Fitting a nanobody to a MarR family regulator

A proline on a loop just past a helix is the landmark of this site, offering a small, rigid, nonpolar surface between a hydrophobic patch and stretches rich in charged residues. The target is a MarR family transcriptional regulator from Pseudomonadota, and the binder is a nanobody. Every complex described here is a model, and every binding outcome is a prediction drawn from such models.

Target sequence: MALEADLKDLGWEIWNRWREHGRRSGSMELTAAELDYLYALLSTPDGMRLTQLAALLRVSKASASTMVGKLEARGYLYRSACPEDGRAVLLHASDKARHIEKEEHDVYAETAAALRQGLDEQERRELERLLDKACKGLRRDD

Starting nanobody: QVQLVESGGGLVQAGGSLRLSCAASGSLSGASSVGWYRQAPGKQRELVAAITRRFGPLYADSVKGRFTLSRDNAKNTVYLQMNSLKPEDTAVYYCNVISGDSYWGQGTQVTVSS

Computed backbone of the complex, before any changes:
């Protein structure tokens, strides 16, 4: 009845689909912090230095170094030498990490399809319009 | 499949301004990152500015305070306002969109004369 209850039901559906996809890939075992690191690396096609990653995530260099080591050991990122500065190392998202974006896309696409099943075409358009309007109210000014 | 077309490059004197535009052939609303990279002759391509879905805007230290990244999702366009330009900003500027895959434009030349 209340919007809050509907949000809980929707969140549970999204979570269950995430569990399904992530069980096969192992991504379900990633913590929220681990995911933040991977999404930061996925946002840069050429990789980034450890100091850039730490600054973006607003963590200490030491914390970032520890997490990068853990994620590298699990195959989610790799390192390369910087051609311009032999002392610098670039961090890259691996193909395993790129698969996480595909899983996310599939989870939301499947959830949206399920939501549409009980709606006619006019209701689908109105739901999309109202959600777009409401979500603009959630965004902070950047 | 997203095609990106940059415009707005050119020759400008130091201290001047340019505004780069990147028109995308499809919606940018789902992209995890949209932004600009640059490559000077003999140098490695480097980040200039990007709007990331999860972390907000990123700026290279060398351009912070001088460049402003923005986008217009209705027009599927990303903008880079470049103020207080320096000769060191001379490079080919590339638009980049990450939406599952990484997509690149052809580049637009920016030349800043002293």
């Amino acid at each position: 009845m209340a919007l809050e209850a509907d949000l809980k039901d929707l969140g549970w559906e999204i979570w269950n689909r995430w569990r399904e996809h992530g069980r096969r890939s192992g991504s379900m075992e990633l913590t929220a912090a681990e995911l933040d690191y991977l999404y930061a690396l996925l946002s840069t096609p050429d990789g980034m230095r450890l100091t850039q990653l730490a600054a973006l995530l607003r963590v200490s260099k030491a914390s970032a170094s520890t997490m990068v080591g853990k994620l590298e050991a699990r195959g989610y990122l790799y390192r390369s030498a910087c051609p311009e500065d032999g002392r610098a190392v670039l961090l890259h998202a691996s193909d395993k990490a790129r698969h996480i974006e595909k899983e996310e896309h599939d989870v939301y696409a499947e959830t949206a399809a399920a939501l549409r099943q009980g709606l006619d075409e006019q209701e689908r358009r109105e739901l999309e319009r109202l959600l777009d309007k409401a979500c603009k109210g959630l965004r902070r000014d950047d | 499949q997203v095609q990106l077309v940059e415009s707005g490059g050119g020759l400008v004197q130091a201290g001047g301004s340019l505004r780069l535009s990147c028109a995308a052939s499809g919606s940018l609303s789902g992209a995890s990152s949209v932004g600009w990279y640059r490559q000077a002759p003999g140098k490695q391509r480097e980040l200039v500015a990007a709007i990331t879905r999860r972390f907000g805007p990123l700026y290279a230290d060398s351009v912070k305070g001088r460049f402003t990244l923005s986008r217009d999702n209705a027009k599927n366009t990303v903008y880079l306002q470049m103020n207080s330009l320096k000769p060191e900003d001379t490079a080919v500027y590339y638009c980049n969109v990450i939406s599952g895959d990484s997509y690149w434009g052809q580049g637009t030349q920016v030349t800043v004369s002293s």

Residues are numbered sequentially along each chain, without an antibody numbering scheme. At the start, binder framework residues Y37 and W104 rest on that proline, target P45, while binder R45 forms a salt bridge with target D46 and binder Q44 meets target P83 and E84. The CDR loops reach the neighboring helices. Each candidate carries edits to the best design so far, called the parent, and is compared with it.

With F55Y, in CDR2, the first candidate ranks worse. Binder F55 lies against target Y39, A40, L56 and L57, a largely hydrophobic patch. Tyrosine adds a hydroxyl at the tip of the ring, which may be awkward to bury there, but the new complex is too uncertain to show its contacts.

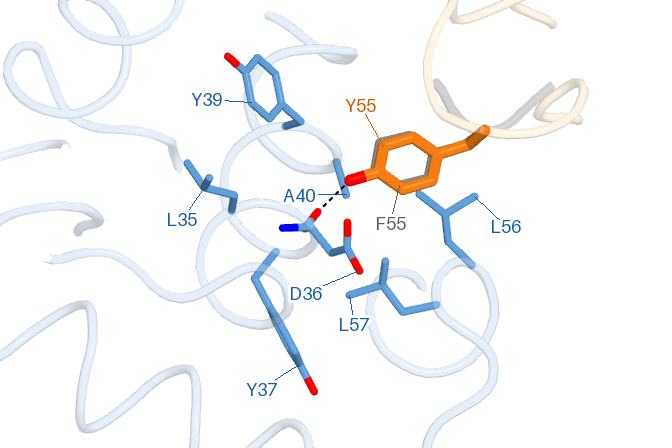
Binder edit F55Y near target Y39, A40, L56 and L57, with the old side chain in gray, the new one in orange and target residues in blue. Here and below, any dashes link polar atoms that lie close in one sampled model; the text counts only contacts that most of the models share.

F55H, at the same position, ranks about level with the parent. Histidine keeps the phenylalanine's partners, adds packing on target D36 and hydrogen bonds to that residue's backbone. Binder R53 also gains a salt bridge with target E104. These polar gains may just offset a less hydrophobic ring, and the parent stays.

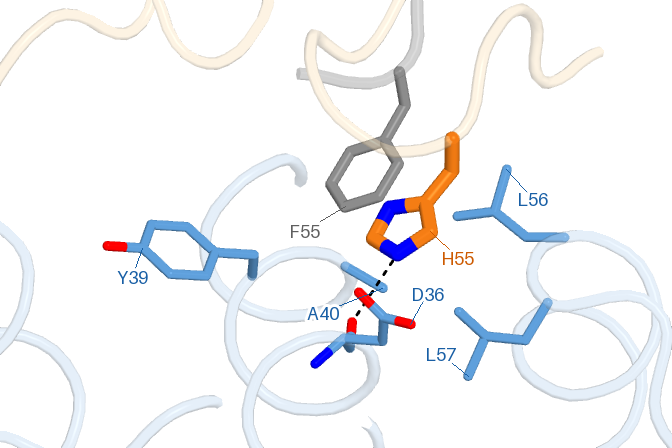
F55H with target D36, Y39, A40, L56 and L57.

Next door in CDR2, R54Y is expected to give a weaker binder. The arginine packs on target Y39 and forms a salt bridge with target E104. Tyrosine cannot supply that positive charge, a plausible cause of the loss, although no reliable pose emerges to confirm it.

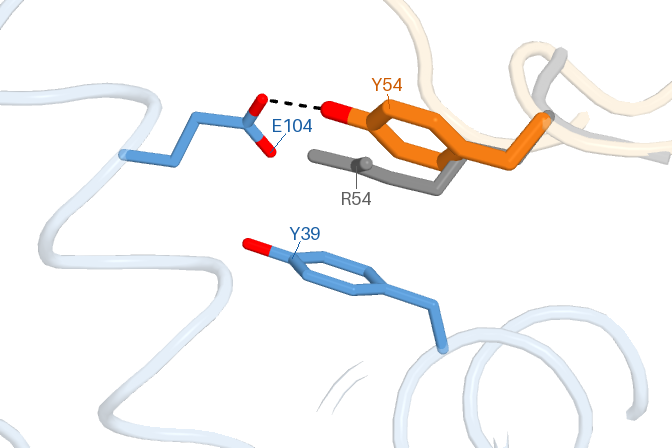
R54Y beside target Y39 and E104.

Pairing F55D with the CDR3 edit I98Y ranks far worse. Aspartate replaces the ring on the hydrophobic patch with a short, charged group, while tyrosine adds bulk where isoleucine rests on target S43. Either could be disruptive, and the model settles on no dependable arrangement that would separate their effects.

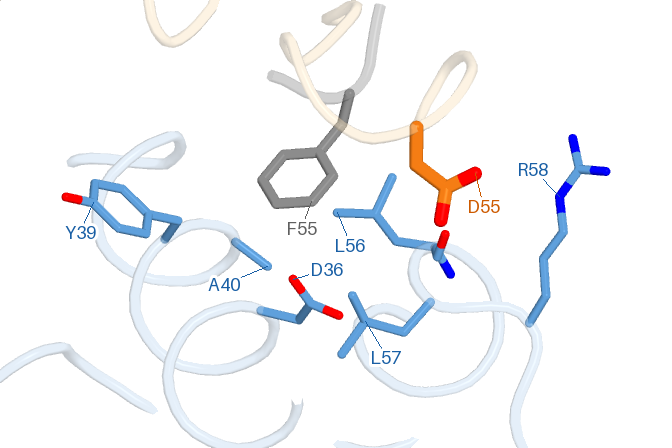
F55D with target D36, Y39, A40, L56 and L57.

R54Y returns alongside G100N, in CDR3, and the candidate is expected to be a far weaker binder. The arginine's salt bridge is again sacrificed, whereas binder G100 has no stable contact to lose. The drop exceeds that for R54Y alone, suggesting that asparagine adds a cost in this combination, but the pose is too doubtful to say how.

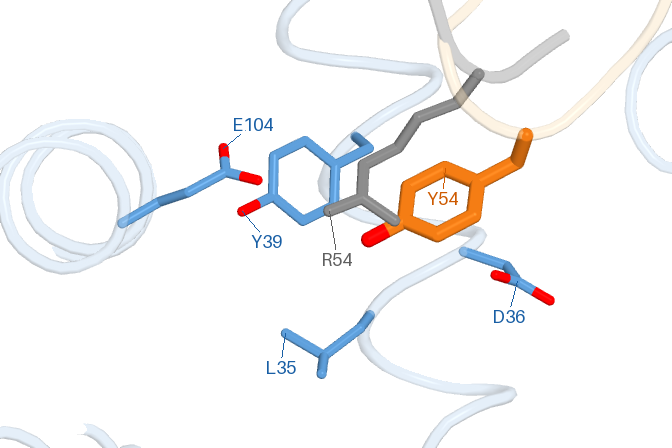
R54Y near target D36, Y39 and E104.

S33D in CDR1, together with L58V in CDR2, also ranks far worse. In the parent, binder S33 only grazes target S43, and binder L58 brushes target S43 and L56. Such light contacts do not explain so large a loss, and with no trustworthy pose neither the new charge nor the shorter side chain can be singled out.

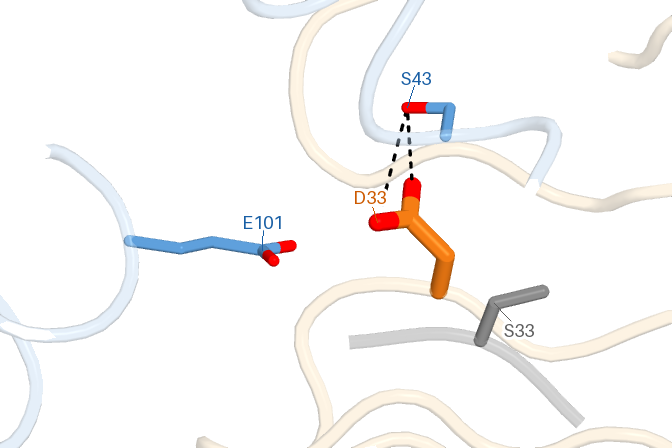
S33D near target S43 and E101.

S33K on its own is expected to make a much weaker binder. A long, positive side chain replaces the serine beside target S43, and the binder's placement again becomes uncertain. Since candidates with either charge here fare badly, the position may simply need something small and neutral.

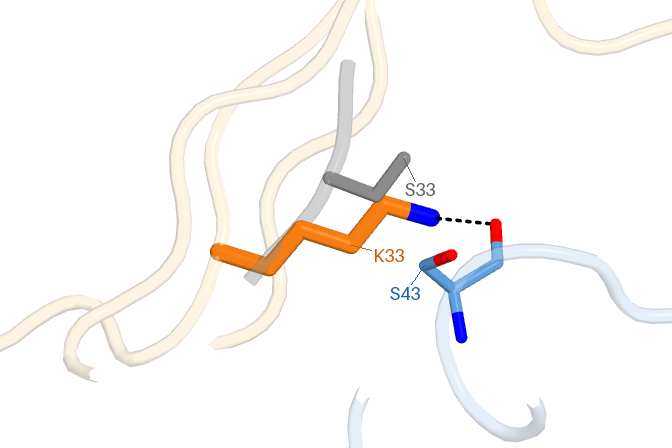
S33K next to target S43.

The combination of R54V and I98Y ranks worse. Binder Y98 exchanges the isoleucine's contact with target S43 for packing on target L42 and E101, with a hydrogen bond to the latter. Binder V54, however, keeps no lasting hold on the target. Losing the arginine may outweigh the new contacts, though the edits are not separated here.

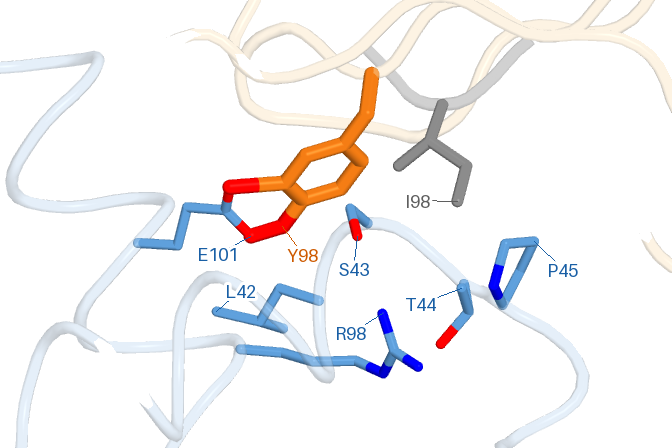
I98Y among target L42, S43, P45 and E101.

G100E leaves the ranking essentially unchanged. Where glycine makes no regular contact, glutamate reaches target H105 and packs against it. Its charge lies near an already acidic helix face, which may cancel the benefit. The starting design remains the parent.

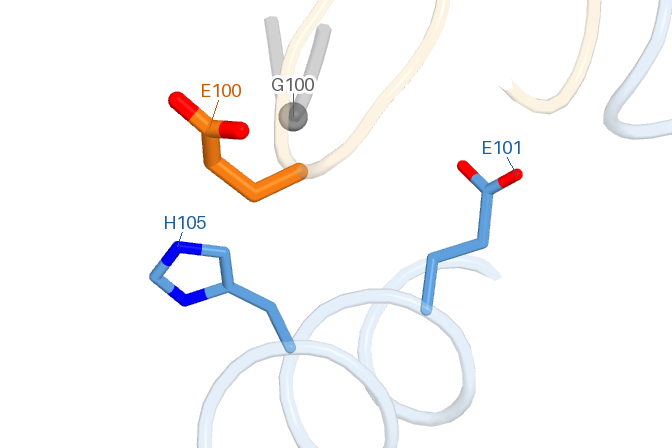
G100E with target E101 and H105.

G100L is expected to produce a stronger binder. Leucine bridges the gap left by glycine and packs on target E101, K102 and H105. Charged residues have hydrocarbon stems, and a nonpolar side chain can lie along them without adding a charge of its own, which probably explains the gain. This candidate becomes the parent.

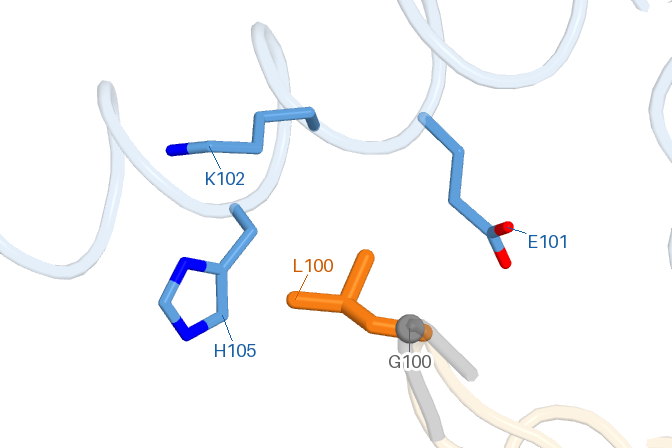
G100L against target E101, K102 and H105.

Back in CDR1, S32R ranks worse. The serine hydrogen bonds to target E101, while arginine packs on that residue and forms salt bridges with both it and target E104. These contacts look attractive and do not explain the result. Exposed salt bridges may repay too little of the cost of immobilizing a long side chain and stripping away its water.

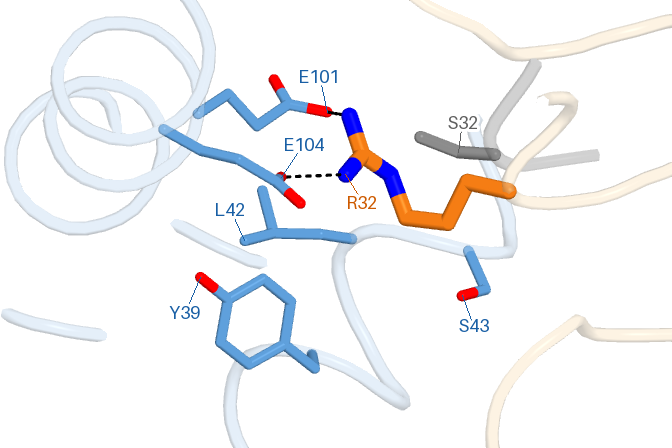
S32R near target E101 and E104.

Trimming a methyl group with I98V ranks better. In this parent, isoleucine touches target S43, T44 and P45, whereas valine touches only P45. Elsewhere, binder Y37 gains packing on target D46, and binder L58 leaves target L56. The smaller side chain may let the nanobody settle more comfortably around the proline loop. The edit is carried forward.

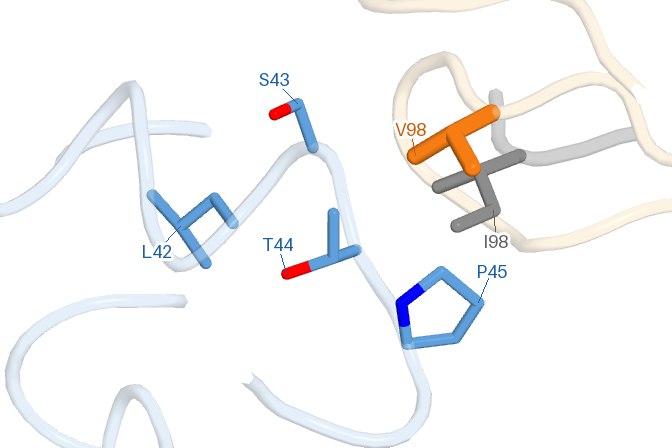
I98V beside target S43, T44 and P45.

With S29N, in CDR1, the candidate is expected to be a stronger binder. Serine only skims target D132 and R139, but asparagine hydrogen bonds to both the side chain and backbone of D132 and packs on target K136. Binder S27 and N76 gain hydrogen bonds to target D132 and K136 respectively, while binder S32 loses its bond to target E101. The neutral amide appears to anchor the loop on the target's C-terminal helix, and this design becomes the parent.

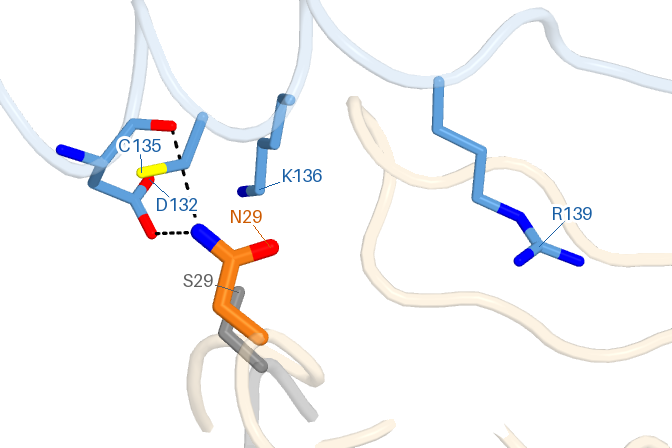
S29N with target D132, K136 and R139.

Changing that residue again, N29E ranks worse. Glutamate forms salt bridges with target K136 and R139 but places a negative charge close to target D132, and the hydrogen bonds to D132 from binder positions 27 and 29 disappear. Binder R54, paired with target D36 in this parent, switches to target E104. Repulsion and the lost hydrogen bonds probably outweigh the new ion pairs.

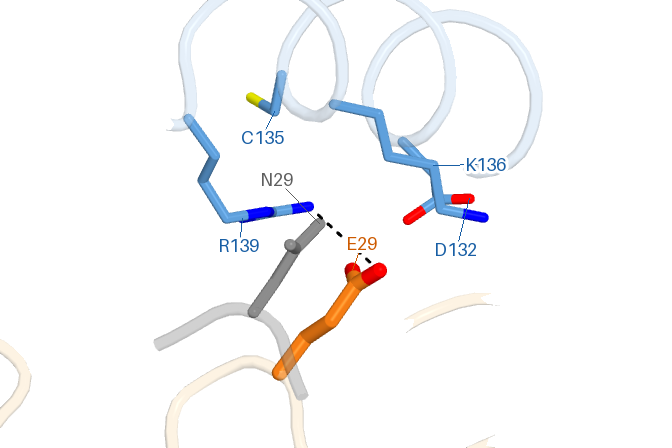
N29E among target D132, K136 and R139.

S102A, in CDR3, makes no clear difference to the ranking. Alanine packs on target P45, which the serine hardly reaches, while binder N29 loses its packing on target K136. The exchange seems roughly even, and the parent keeps its serine.

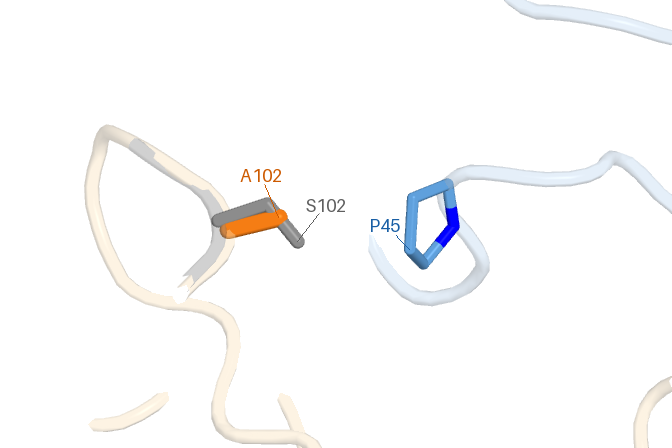
S102A next to target P45.

Together, F55W and L100F are expected to give a stronger binder. Tryptophan covers the same target residues as phenylalanine does in this parent, D36, Y39, A40, L56 and L57, with a broader ring. Binder F100 keeps the leucine's contact with target H105 and trades target K102 for E104 and Y108.

The surroundings shift too. Binder S27 gains a hydrogen bond to target K136, and binder N96 and V98 gain packing on target P45 and S43 respectively. Binder N29, T52 and R54 lose packing on target K136, S43 and Y39, in that order. Wider aromatic contact is a reasonable explanation for the improvement, but neither edit can be credited alone. Both pass into the new parent.

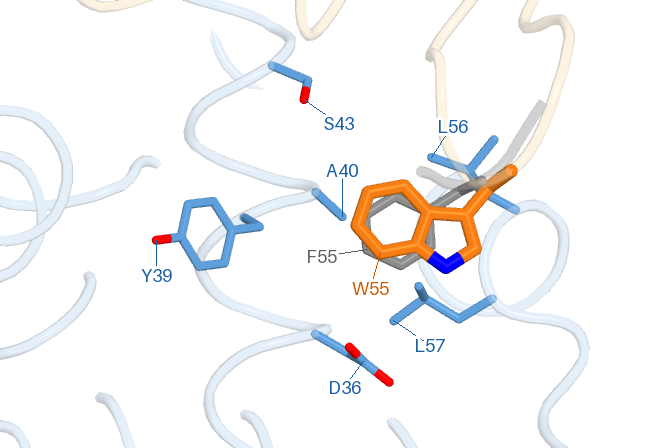
F55W over target D36, Y39, A40, L56 and L57.

N29D ranks far worse. Aspartate has nearly the shape of asparagine, but it cannot donate the amide's hydrogen bonds and brings a negative charge up to target D132. It gains packing and salt bridges with target K136 and R139, yet the hydrogen bonds from binder S27, N29 and N76 to this helix are lost. As with glutamate, pairing with the basic residues does not seem to compensate.

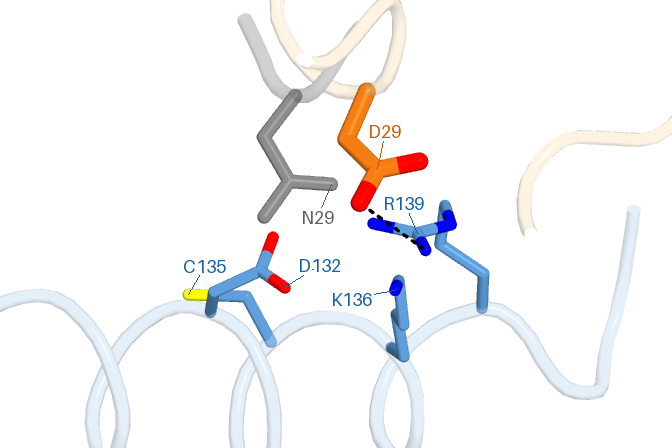
N29D with target D132, K136 and R139.

The best design overall carries S29N, F55W, I98V and G100F, the last reached by way of leucine. It ranks far better than the starting nanobody, and its interface is predicted with confidence.

Final nanobody: QVQLVESGGGLVQAGGSLRLSCAASGSLNGASSVGWYRQAPGKQRELVAAITRRWGPLYADSVKGRFTLSRDNAKNTVYLQMNSLKPEDTAVYYCNVVSFDSYWGQGTQVTVSS

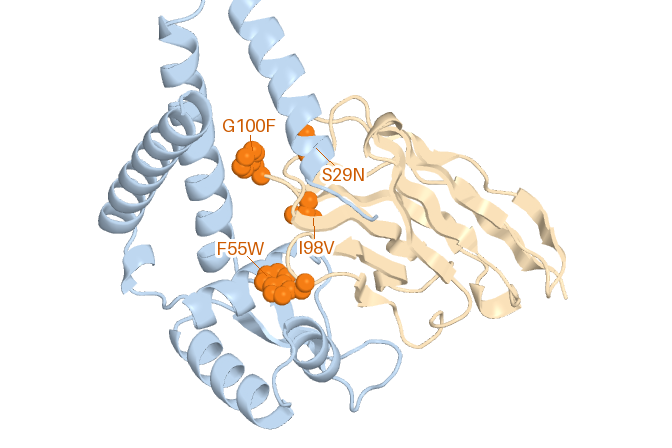
The whole final complex, with the target in pale blue, the binder in pale orange and the side chains that differ from the start as orange spheres.

For this target, the predictions favor a binder that keeps its framework around the proline loop, with Y37 and W104 on target P45 and R45 paired with target D46. A compact hydrophobic residue at binder position 98 suits that loop, with valine preferred to isoleucine. Position 55 favors a ring over target Y39, A40, L56 and L57: phenylalanine and histidine rank alike, and tryptophan belongs to the best combination. Position 100 favors a sizeable nonpolar side chain against target H105. Position 29 favors a neutral amide that can hydrogen bond to target D132, supported by binder S27 and N76, and position 54 is best left as arginine within reach of target D36 or E104.

The predictions argue against tyrosine at binder position 55, acidic residues at 29 and arginine at 32. They also discourage lysine at 33 and, less certainly because they appear only in paired edits, aspartate at 33 or 55. Across this site, well-fitted packing and neutral hydrogen bonds are predicted to serve a binder better than additional salt bridges.